# Editing a minibinder against a bacterial polysaccharide deacetylase family protein

The target was a bacterial polysaccharide deacetylase family protein.

Target sequence: MHALTVDLEEYFHVSNFEGRIARGRWDALPSRVQEPTARLLDLFDAHGATATFFALGWIAERQPRLLREIAARGHEIACHGHAHELVYELGPERFRADLRRARAAIEDAVGATPLGYRAPSYSITQRSLWALPILAEEGFLYDSSIFPVRHPRYGIPGFPPGLVAIQLGGGTAILELPPTTASIGGMQLPVAGGAYLRLLPMSVFRWGFRRAARQRPPAVLIVHPWELDADQPRLRVPWSVGVRHYRNLDRTEERLAELLRGMEFDSMLRVLERAAAAGGIPARPLGDLVAESESDSDAVAAAAPAPVAPMARAEEAR

Starting binder: MSNRNAVRIRPSRTPGKRRIYIKLAGEWTSFEADDGDDDAVDAAWAIVIRAAREDQRRQRARR

This is the structural model for those sequences.
């Protein structure tokens, strides 16, 4: 049993387009999220799969009927922040305000409190680990934001790639289930979905994801509704950004269907409940996890995988 | 009302033991476990997640 997750975003929310579409202009852009989300919901129903939708508060405010439809089909609604702001750019005070705003919007839309978090562009890194105690204090039970890979703008190389119960200060705790990586020769190959599902040959992705799922169940699969939207507007972006964002959009649905046929998927909460009931979740102090990741981050850089998933750009971070 | 369900883990007064706290529907309860008893921590998470899912169902049903 593995976690199926959707980061519920419009195509224009992505960090790839920061600096090209100002947040103040988002309301002038036609919404495109409803149709690809409906296709995901139908696909999930056809395969008996249940998912977690990490919703932006911005979408919850404007699309409450969409969130209610997702919840009515039995999927979990969790939190993706309010307006796709990067956690390490917010700082602690603004992060807490952002969480409260997003939670209120989600509660208003679906009538239930979200219990899980995924940071925009995986922006809980060594610079923003202070976010974890805040999540726990605000009532979140789990996070899925720490990508255990080496990358210039996100990731914590050497962070445990599997489910861990993080012990925080004051006795507080939170569950962390990182985006999925496959361990090969001591390196972490990112295979959590997103751009990797579209850019890798499907045989390589399927092999890597299944390997990771065997190595450290549960695995996490990630998709965005805009990744099914082949007709989305094309923006002028650097060639590498264009490849990561626009490549193989017309292949996402069939590749996802192939994974759904071969594996069982459920929401984060149900997967975490089952994993806890089965036992064997490591309980580790955050400080120990960071110390191990710092040691591993000295590994030869040429051997580290480089994820291509949507993420903060260096020009955005400063 | 947010923050109705949680897990906390603190040292026990008894050496070699820790006290596991679970918050269920806004109310804390606790029990002792050996420091190395990860099954007790896992059980705490399973109980809290189940309670939190039930809270979500009740919240939606009240609407």
């Amino acid at each position: 049993m593995h976690a199926l997750t959707v980061d519920l975003e419009e195509y224009f929310h992505v960090s790839n387009f920061e600096g090209r579409i100002a947040r103040g202009r988002w309301d002038a852009l036609p919404s495109r999220v409803q149709e690809p989300t409906a296709r995901l919901l139908d696909l999930f129903d056809a395969h008996g799969a249940t998912a977690t939708f990490f919703a932006l508060g911005w979408i919850a405010e404007r699309q409450p009927r969409l969130l209610r439809e997702i919840a009515a089909r039995g999927h979990e609604i969790a939190c993706h922040g309010h307006a796709h702001e990067l956690v390490y750019e917010l700082g602690p005070e603004r992060f807490r305000a952002d969480l409260r705003r997003a939670r209120a919007a989600i509660e208003d839309a679906v009538g239930a409190t979200p219990l899980g978090y995924r940071a925009p562009s995986y922006s809980i890194t060594q610079r923003s680990l202070w976010a974890l105690p805040i999540l726990a204090e605000e009532g979140f039970l789990y996070d899925s934001s720490i990508f255990p890979v080496r990358h210039p703008r996100y990731g914590i190389p050497g962070f445990p790639p599997g489910l861990v119960a993080i012990q925080l200060g004051g006795g507080t705790a939170i569950l962390e289930l990182p985006p999925t990586t496959a361990s090969i020769g001591g390196m972490q190959l990112p295979v959590a979905g997103g751009a990797y599902l579209r850019l890798l040959p499907m045989s390589v992705f399927r092999w890597g994801f299944r390997r990771a799922a065997r190595q450290r169940p549960p695995a996490v699969l990630i998709v965005h509704p805009w990744e099914l939207d082949a007709d989305q507007p094309r923006l002028r972006v650097p060639w590498s950004v264009g490849v990561r964002h626009y490549r193989n959009l017309d292949r996402t649905e069939e590749r996802l269907a192939e994974l759904l046929r071969g594996m069982e998927f459920d929401s984060m909460l149900r997967v975490l409940e089952r994993a806890a009931a089965a036992g064997g979740i490591p309980a580790r102090p955050l400080g120990d996890l960071v110390a191990e990741s710092e040691s591993d981050s000295d590994a030869v850089a040429a051997a580290a995988p480089a994820p291509v998933a949507p993420m903060a750009r260096a020009e955005e971070a400063r | 009302m947010s923050n109705r369900n949680a897990v906390r883990i603190r040292p026990s007064r008894t050496p070699g033991k820790r006290r596991i706290y679970i918050k269920l529907a806004g109310e804390w309860t606790s029990f002792e476990a050996d420091d190395g008893d990860d099954d007790a921590v896992d059980a705490a998470w399973a109980i809290v997640i189940r309670a939190a899912r039930e809270d979500q169902r009740r919240q939606r049903a009240r609407r």

All structures and binding outcomes described here were computed, not measured.

## Design 1: Arg18→His + Ala52→Met + Gln56→Trp + Gln59→Ile

In the starting binder, the first baseline, Arg18 grazed target Gln167. On the binder's helix, Ala52 and Gln56 touched target Leu115, while Gln56 and Gln59 hydrogen-bonded to the backbone of target Thr113.

The edits made for a far worse predicted binder. No reliable pose emerged, so crowding and lost hydrogen bonds were only possible explanations.

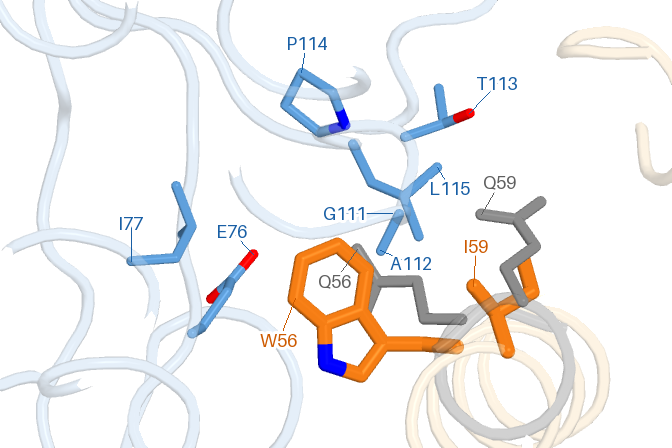
Gln56→Trp + Gln59→Ile near target Ala112, Thr113 and Leu115, with old side chains gray, new ones orange and target residues blue. Throughout, dashed lines are the polar contacts of just the one model drawn; the text goes by what most predictions agree on, which may be fewer bonds.

## Design 2: Trp45→Phe + Ile49→Leu

Mid-helix, Trp45 lay against target Leu141, Ala173, Ile174 and Leu175, and Ile49 against target Leu269, Leu272 and Glu273.

Predicted binding improved, and this design became the baseline. Phe45 exchanged target Leu141 for Ala165, Leu49 exchanged target Leu269 for Leu141, and binder Asp38 gained a salt bridge to target Arg284. The pair probably fitted this hydrophobic surface better, though neither edit was tested alone.

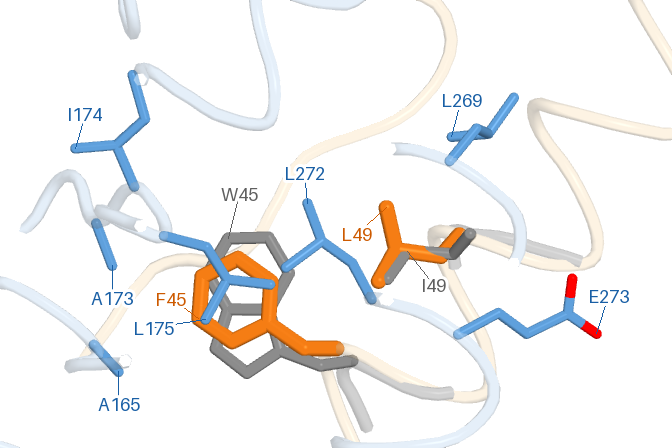
Trp45→Phe + Ile49→Leu near target Ala165, Leu175 and Leu272.

## Design 3: Ala6→Ile + Ala52→Gln

Ala6, on the binder's first strand, only brushed target Leu141; Ala52 rested on target Leu115.

The variant lost much of its predicted affinity. Ile6 found no lasting contact, while Gln52 reached target Leu115 and Leu141. A larger, polar side chain may have suited those leucines poorly.

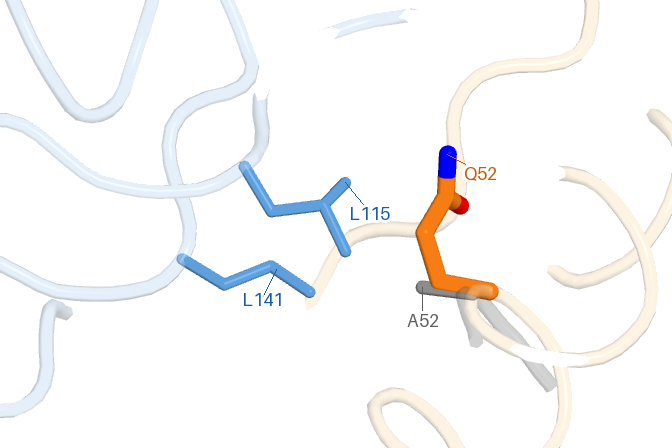
Ala52→Gln beside target Leu115 and Leu141.

## Design 4: Arg10→Ser + Val41→Met + Phe45→Gln + Leu49→Phe

Arg10 hydrogen-bonded to the backbone of target Gly170, Val41 touched target Ala283, and Phe45 and Leu49 covered the central hydrophobic patch.

In the model, the edits appeared to compromise binding severely. Ser10 lost the bond, and Met41 and Gln45 hardly reached the target, although Phe49 touched more of it. Losing the ring at position 45 plausibly outweighed that gain.

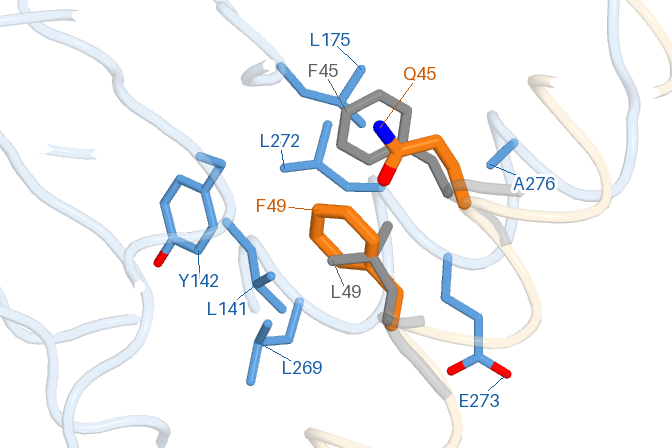
Phe45→Gln + Leu49→Phe near target Leu141, Tyr142 and Leu175.

## Design 5: Asn3→Asp + Ala43→Val + Phe45→Leu + Ala52→Val

Asn3 hydrogen-bonded to the target backbone at Glu137 and Gly139. Ala43 skimmed target Ala276, Phe45 sat on the central patch, and Ala52 met target Leu115.

The change seemed to hurt predicted binding badly. The binder could not be placed with confidence, which left the cause unresolved.

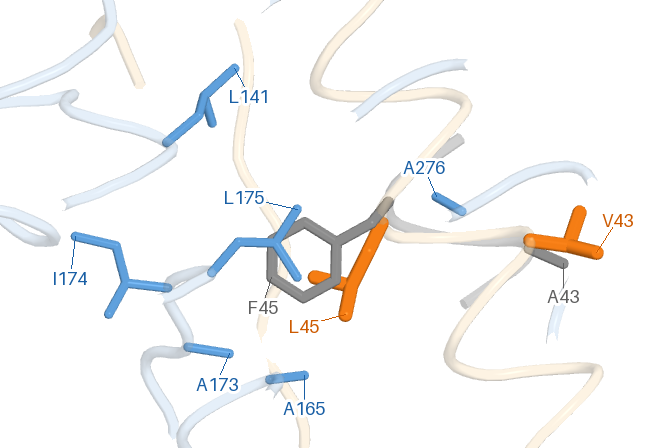
Ala43→Val + Phe45→Leu, overlaid on the baseline pose, near target Leu175 and Ala276.

## Design 6: Ala52→Val + Arg63→Phe

Ala52 touched target Leu115. The binder's terminal Arg63 lay on target Val110 and Gly111, near target Arg68, and hydrogen-bonded to the backbone of target Asp108.

The pair made for a worse binder in the prediction. Val52 added target Leu141 and Phe63 added target Ala109, but the hydrogen bond vanished, and binder Phe45, Gln56 and Arg60 lost contacts. The branched valine may have nudged the helix.

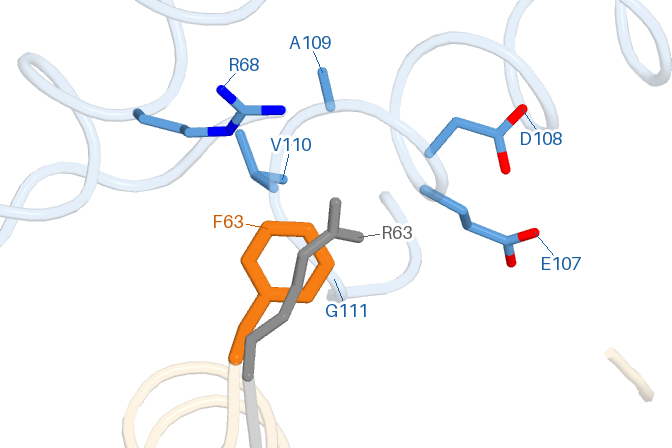
Arg63→Phe near target Asp108, Val110 and Gly111.

## Design 7: Ala46→Ile + Arg60→Tyr

Ala46 faced target Ala276 and Ala277, and Arg60 lay against target Ala71 and Ala112.

Relative to the baseline, computed binding deteriorated. Both positions kept their partners, and Tyr60 added target Val110 and a hydrogen bond to the backbone of target Ile77. However, binder Gln56 lost packing and binder Asp39 lost its bond to target Gly280, suggesting that the added bulk disturbed the helix's seating.

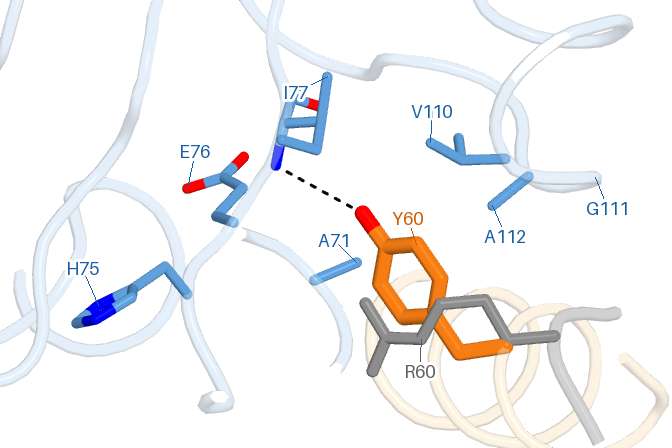
Arg60→Tyr near target Ala71, Ile77 and Val110.

## Design 8: Ile9→His + Ala43→Trp + Ala46→Ile + Arg63→Asn

Ile9 touched target Gln167 and paired backbone to backbone with target Gly171. Ala43 and Ala46 lay by target Ala276, and Arg63 by target Val110.

The variant's expected affinity fell sharply. Without a dependable pose, the loss could not be traced to any one edit.

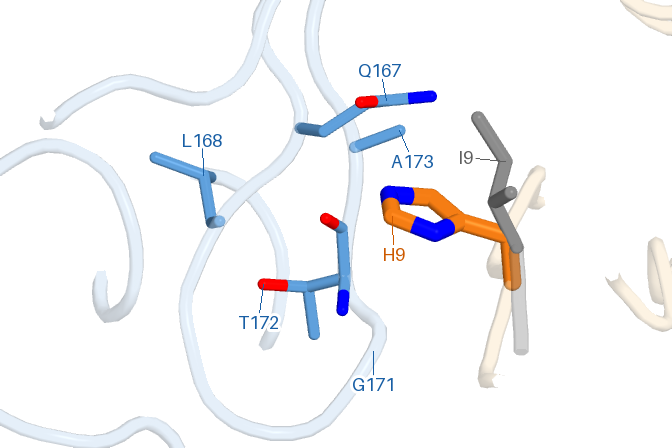
Ile9→His near target Gln167 and Gly171.

## Design 9: Arg18→Thr + Phe45→Met + Ala46→His + Gln59→Thr

Arg18 grazed target Gln167, Phe45 covered the central patch, Ala46 faced target Ala276, and Gln59 bonded to target Thr113.

The edits appeared to weaken modelled binding greatly. Thr18 had no steady partner, Met45 lost target Ala165, and Thr59 lost the hydrogen bond. His46 bonded to the backbone of target Glu273, but binder Asp38 lost its salt bridge. A poorer central fit may have loosened the start of the helix.

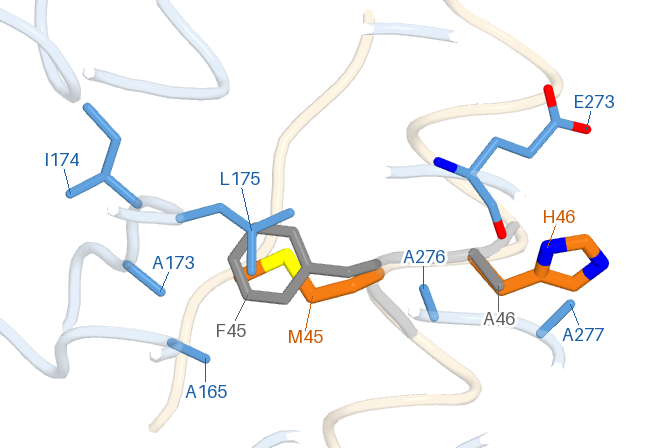
Phe45→Met + Ala46→His near target Ala165, Leu175 and Glu273.

## Design 10: Asn3→His + Asp38→Phe

Asn3 bonded to the backbone of target Glu137 and Gly139. Asp38 bonded to that of target Ala283 and formed the salt bridge with target Arg284.

The change seemed to do considerable harm to computed binding. His3 still touched target Gly139, and Phe38 target Pro282 and Ala283, but those polar bonds were gone. Packing probably could not replace them.

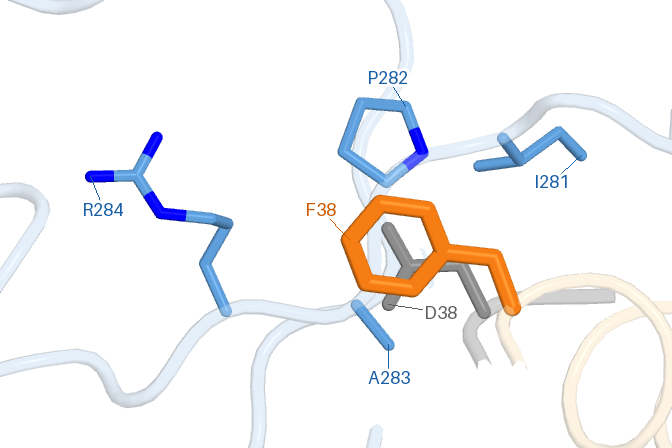
Asp38→Phe near target Pro282, Ala283 and Arg284.

## Design 11: Gln56→Glu + Gln59→Arg

Both glutamines rested on target Ala112 and hydrogen-bonded to the backbone of target Thr113.

The result was a worse predicted binder. Glu56 kept only a glancing contact, and Arg59 bonded to target Gly111 instead. Glutamate lacks glutamine's hydrogen-bond donor, which may explain its withdrawal from this target loop.

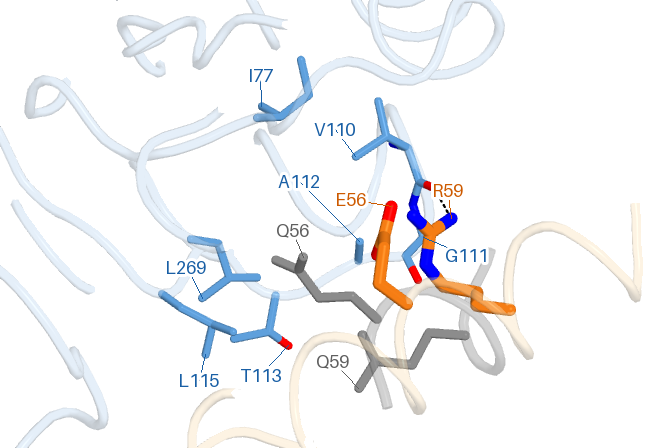
Gln56→Glu + Gln59→Arg near target Gly111, Ala112 and Thr113.

## Design 12: Gln59→Arg + Arg60→Ile

Gln59 bonded to target Thr113, while Arg60 touched target Ala71 and Ala112.

Predicted binding stayed about level, and the baseline was kept. Arg59 lost the hydrogen bond, and Ile60 retained both partners. The bond from position 59 thus looked dispensable, pointing to Glu56 as the likelier problem in design 11.

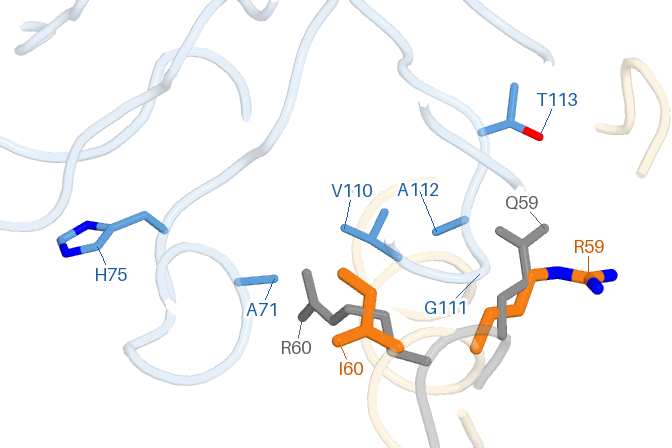
Gln59→Arg + Arg60→Ile near target Ala71, Ala112 and Thr113.

## Design 13: Ser2→Ala + Asn5→His + Ile22→Met + Asp42→Ser

Ser2 touched target Arg103, Asn5 brushed target Leu141, and Ile22 had no stable target contact. Asp42 lay against target Ala276 and Gly279 and bonded to the backbone of target Gly280 and Ile281.

The variant gained predicted affinity and became the baseline. His5 settled on target Leu141, Ser42 kept the bond to target Ile281, and contacts at positions 2 and 22 were unchanged. Better packing by His5, or removing a charge beside the target backbone, may have helped, but no edit was isolated.

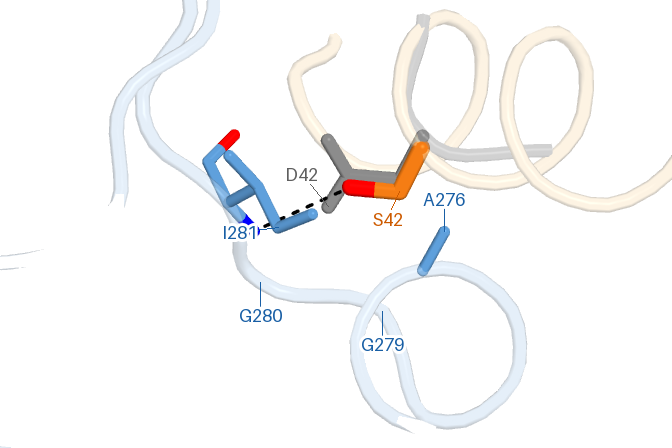
Asp42→Ser near target Ala276, Gly280 and Ile281.

## Design 14: Arg18→Trp + Ala46→Leu + Val48→Leu + Gln56→Asn

Arg18 skimmed target Gln167, Ala46 faced target Ala276 and Ala277, Val48 met target Leu141, and Gln56 spanned target Ala112, Thr113 and Leu115.

The edits appeared to compromise predicted binding. Trp18 and both new leucines lay against the target, and Asn56 kept the hydrogen bond but missed target Leu115. Binder Phe45 and Leu49 lost contacts, so larger neighbours may have displaced them.

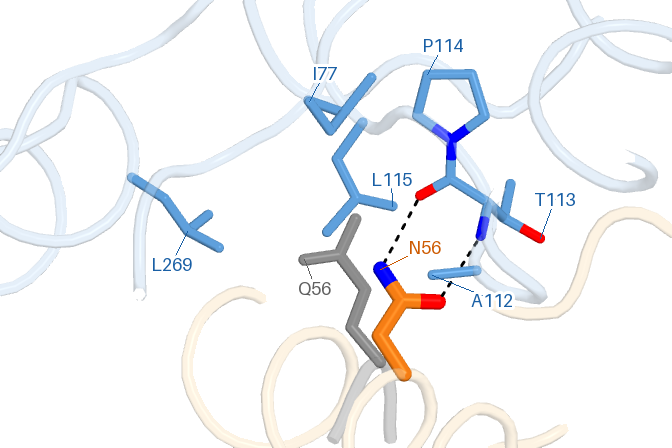
Gln56→Asn near target Ala112, Thr113 and Leu115.

## Design 15: Ala43→Leu + Arg63→Trp

In this baseline, Ala43 scarcely reached target Ala276, and Arg63 only grazed target Val110.

The change seemed to do little to modelled binding and was not carried forward. Leu43 stayed marginal, while Trp63 lay on target Asp108, Val110 and Gly111. Packing by a terminal residue, likely a mobile one, may have been worth little.

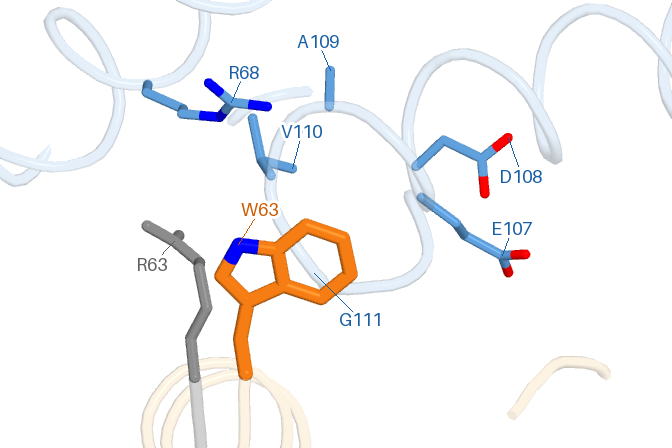
Arg63→Trp near target Asp108, Val110 and Gly111.

## Design 16: Asp38→Arg + Leu49→Lys + Ala52→Lys + Arg60→Glu

Asp38 paired with target Arg284, Leu49 and Ala52 lay on target leucines, and Arg60 touched target Ala112.

These edits made for a far worse computed binder. The pose changed, leaving Arg38 near the like-charged target Arg313 and the other new residues without lasting contacts. Reversing the salt-bridging charge and placing lysines on hydrophobic surface probably disfavored the earlier pose.

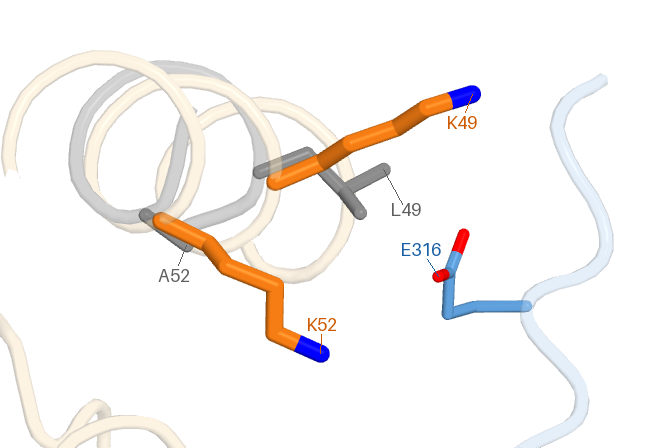
Leu49→Lys + Ala52→Lys, with the baseline overlaid on the new pose and target Glu316 drawn.

## The final design and what the target wants

Design 13 was predicted to be the best overall. It carried Trp45→Phe + Ile49→Leu together with Ser2→Ala + Asn5→His + Ile22→Met + Asp42→Ser, and its interface was modelled with confidence.

Final binder: MANRHAVRIRPSRTPGKRRIYMKLAGEWTSFEADDGDDDAVSAAFAIVLRAAREDQRRQRARR

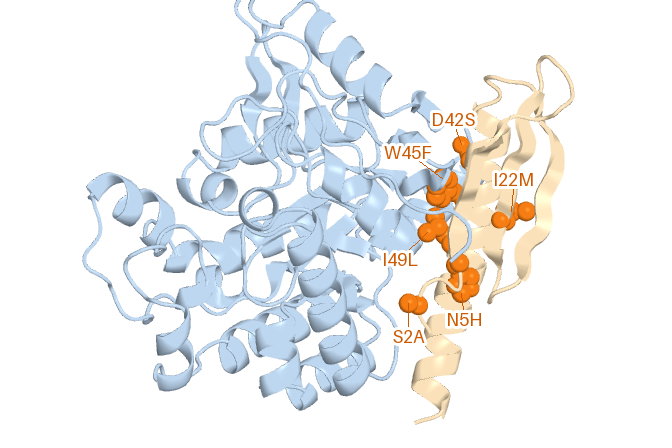
The final complex, with the target pale blue, the binder pale orange and side chains that differ from the start as orange spheres.

Because edits always came in groups, preferences at single positions are inferences. The predictions favored a helix with a hydrophobic centre: binder Phe45 on target Ala165 and Ala173 to Leu175, and binder Leu49 on target Leu141 and Leu272. Small binder residues, Ala46 and Ala52, flanked these anchors, and every design that enlarged either fared worse.

Around that centre, the predictions favored polar side chains that bond to the target backbone, namely binder Asn3, Ser42 and Gln56, along with an acidic Asp38 facing target Arg284. The final binder also paired Val7 and Ile9 with the target backbone and bridged Arg50 and Arg53 to target Glu273. Binder positions 43, 59, 60 and 63 tolerated some edits without benefit.

The predictions disfavored designs that replaced Phe45 with a non-aromatic residue, put charge on the hydrophobic patch, or gave up Asn3, Asp38 or Gln56. Extra contacts from a bulky side chain were no guarantee of improvement, and often coincided with losses elsewhere along the helix.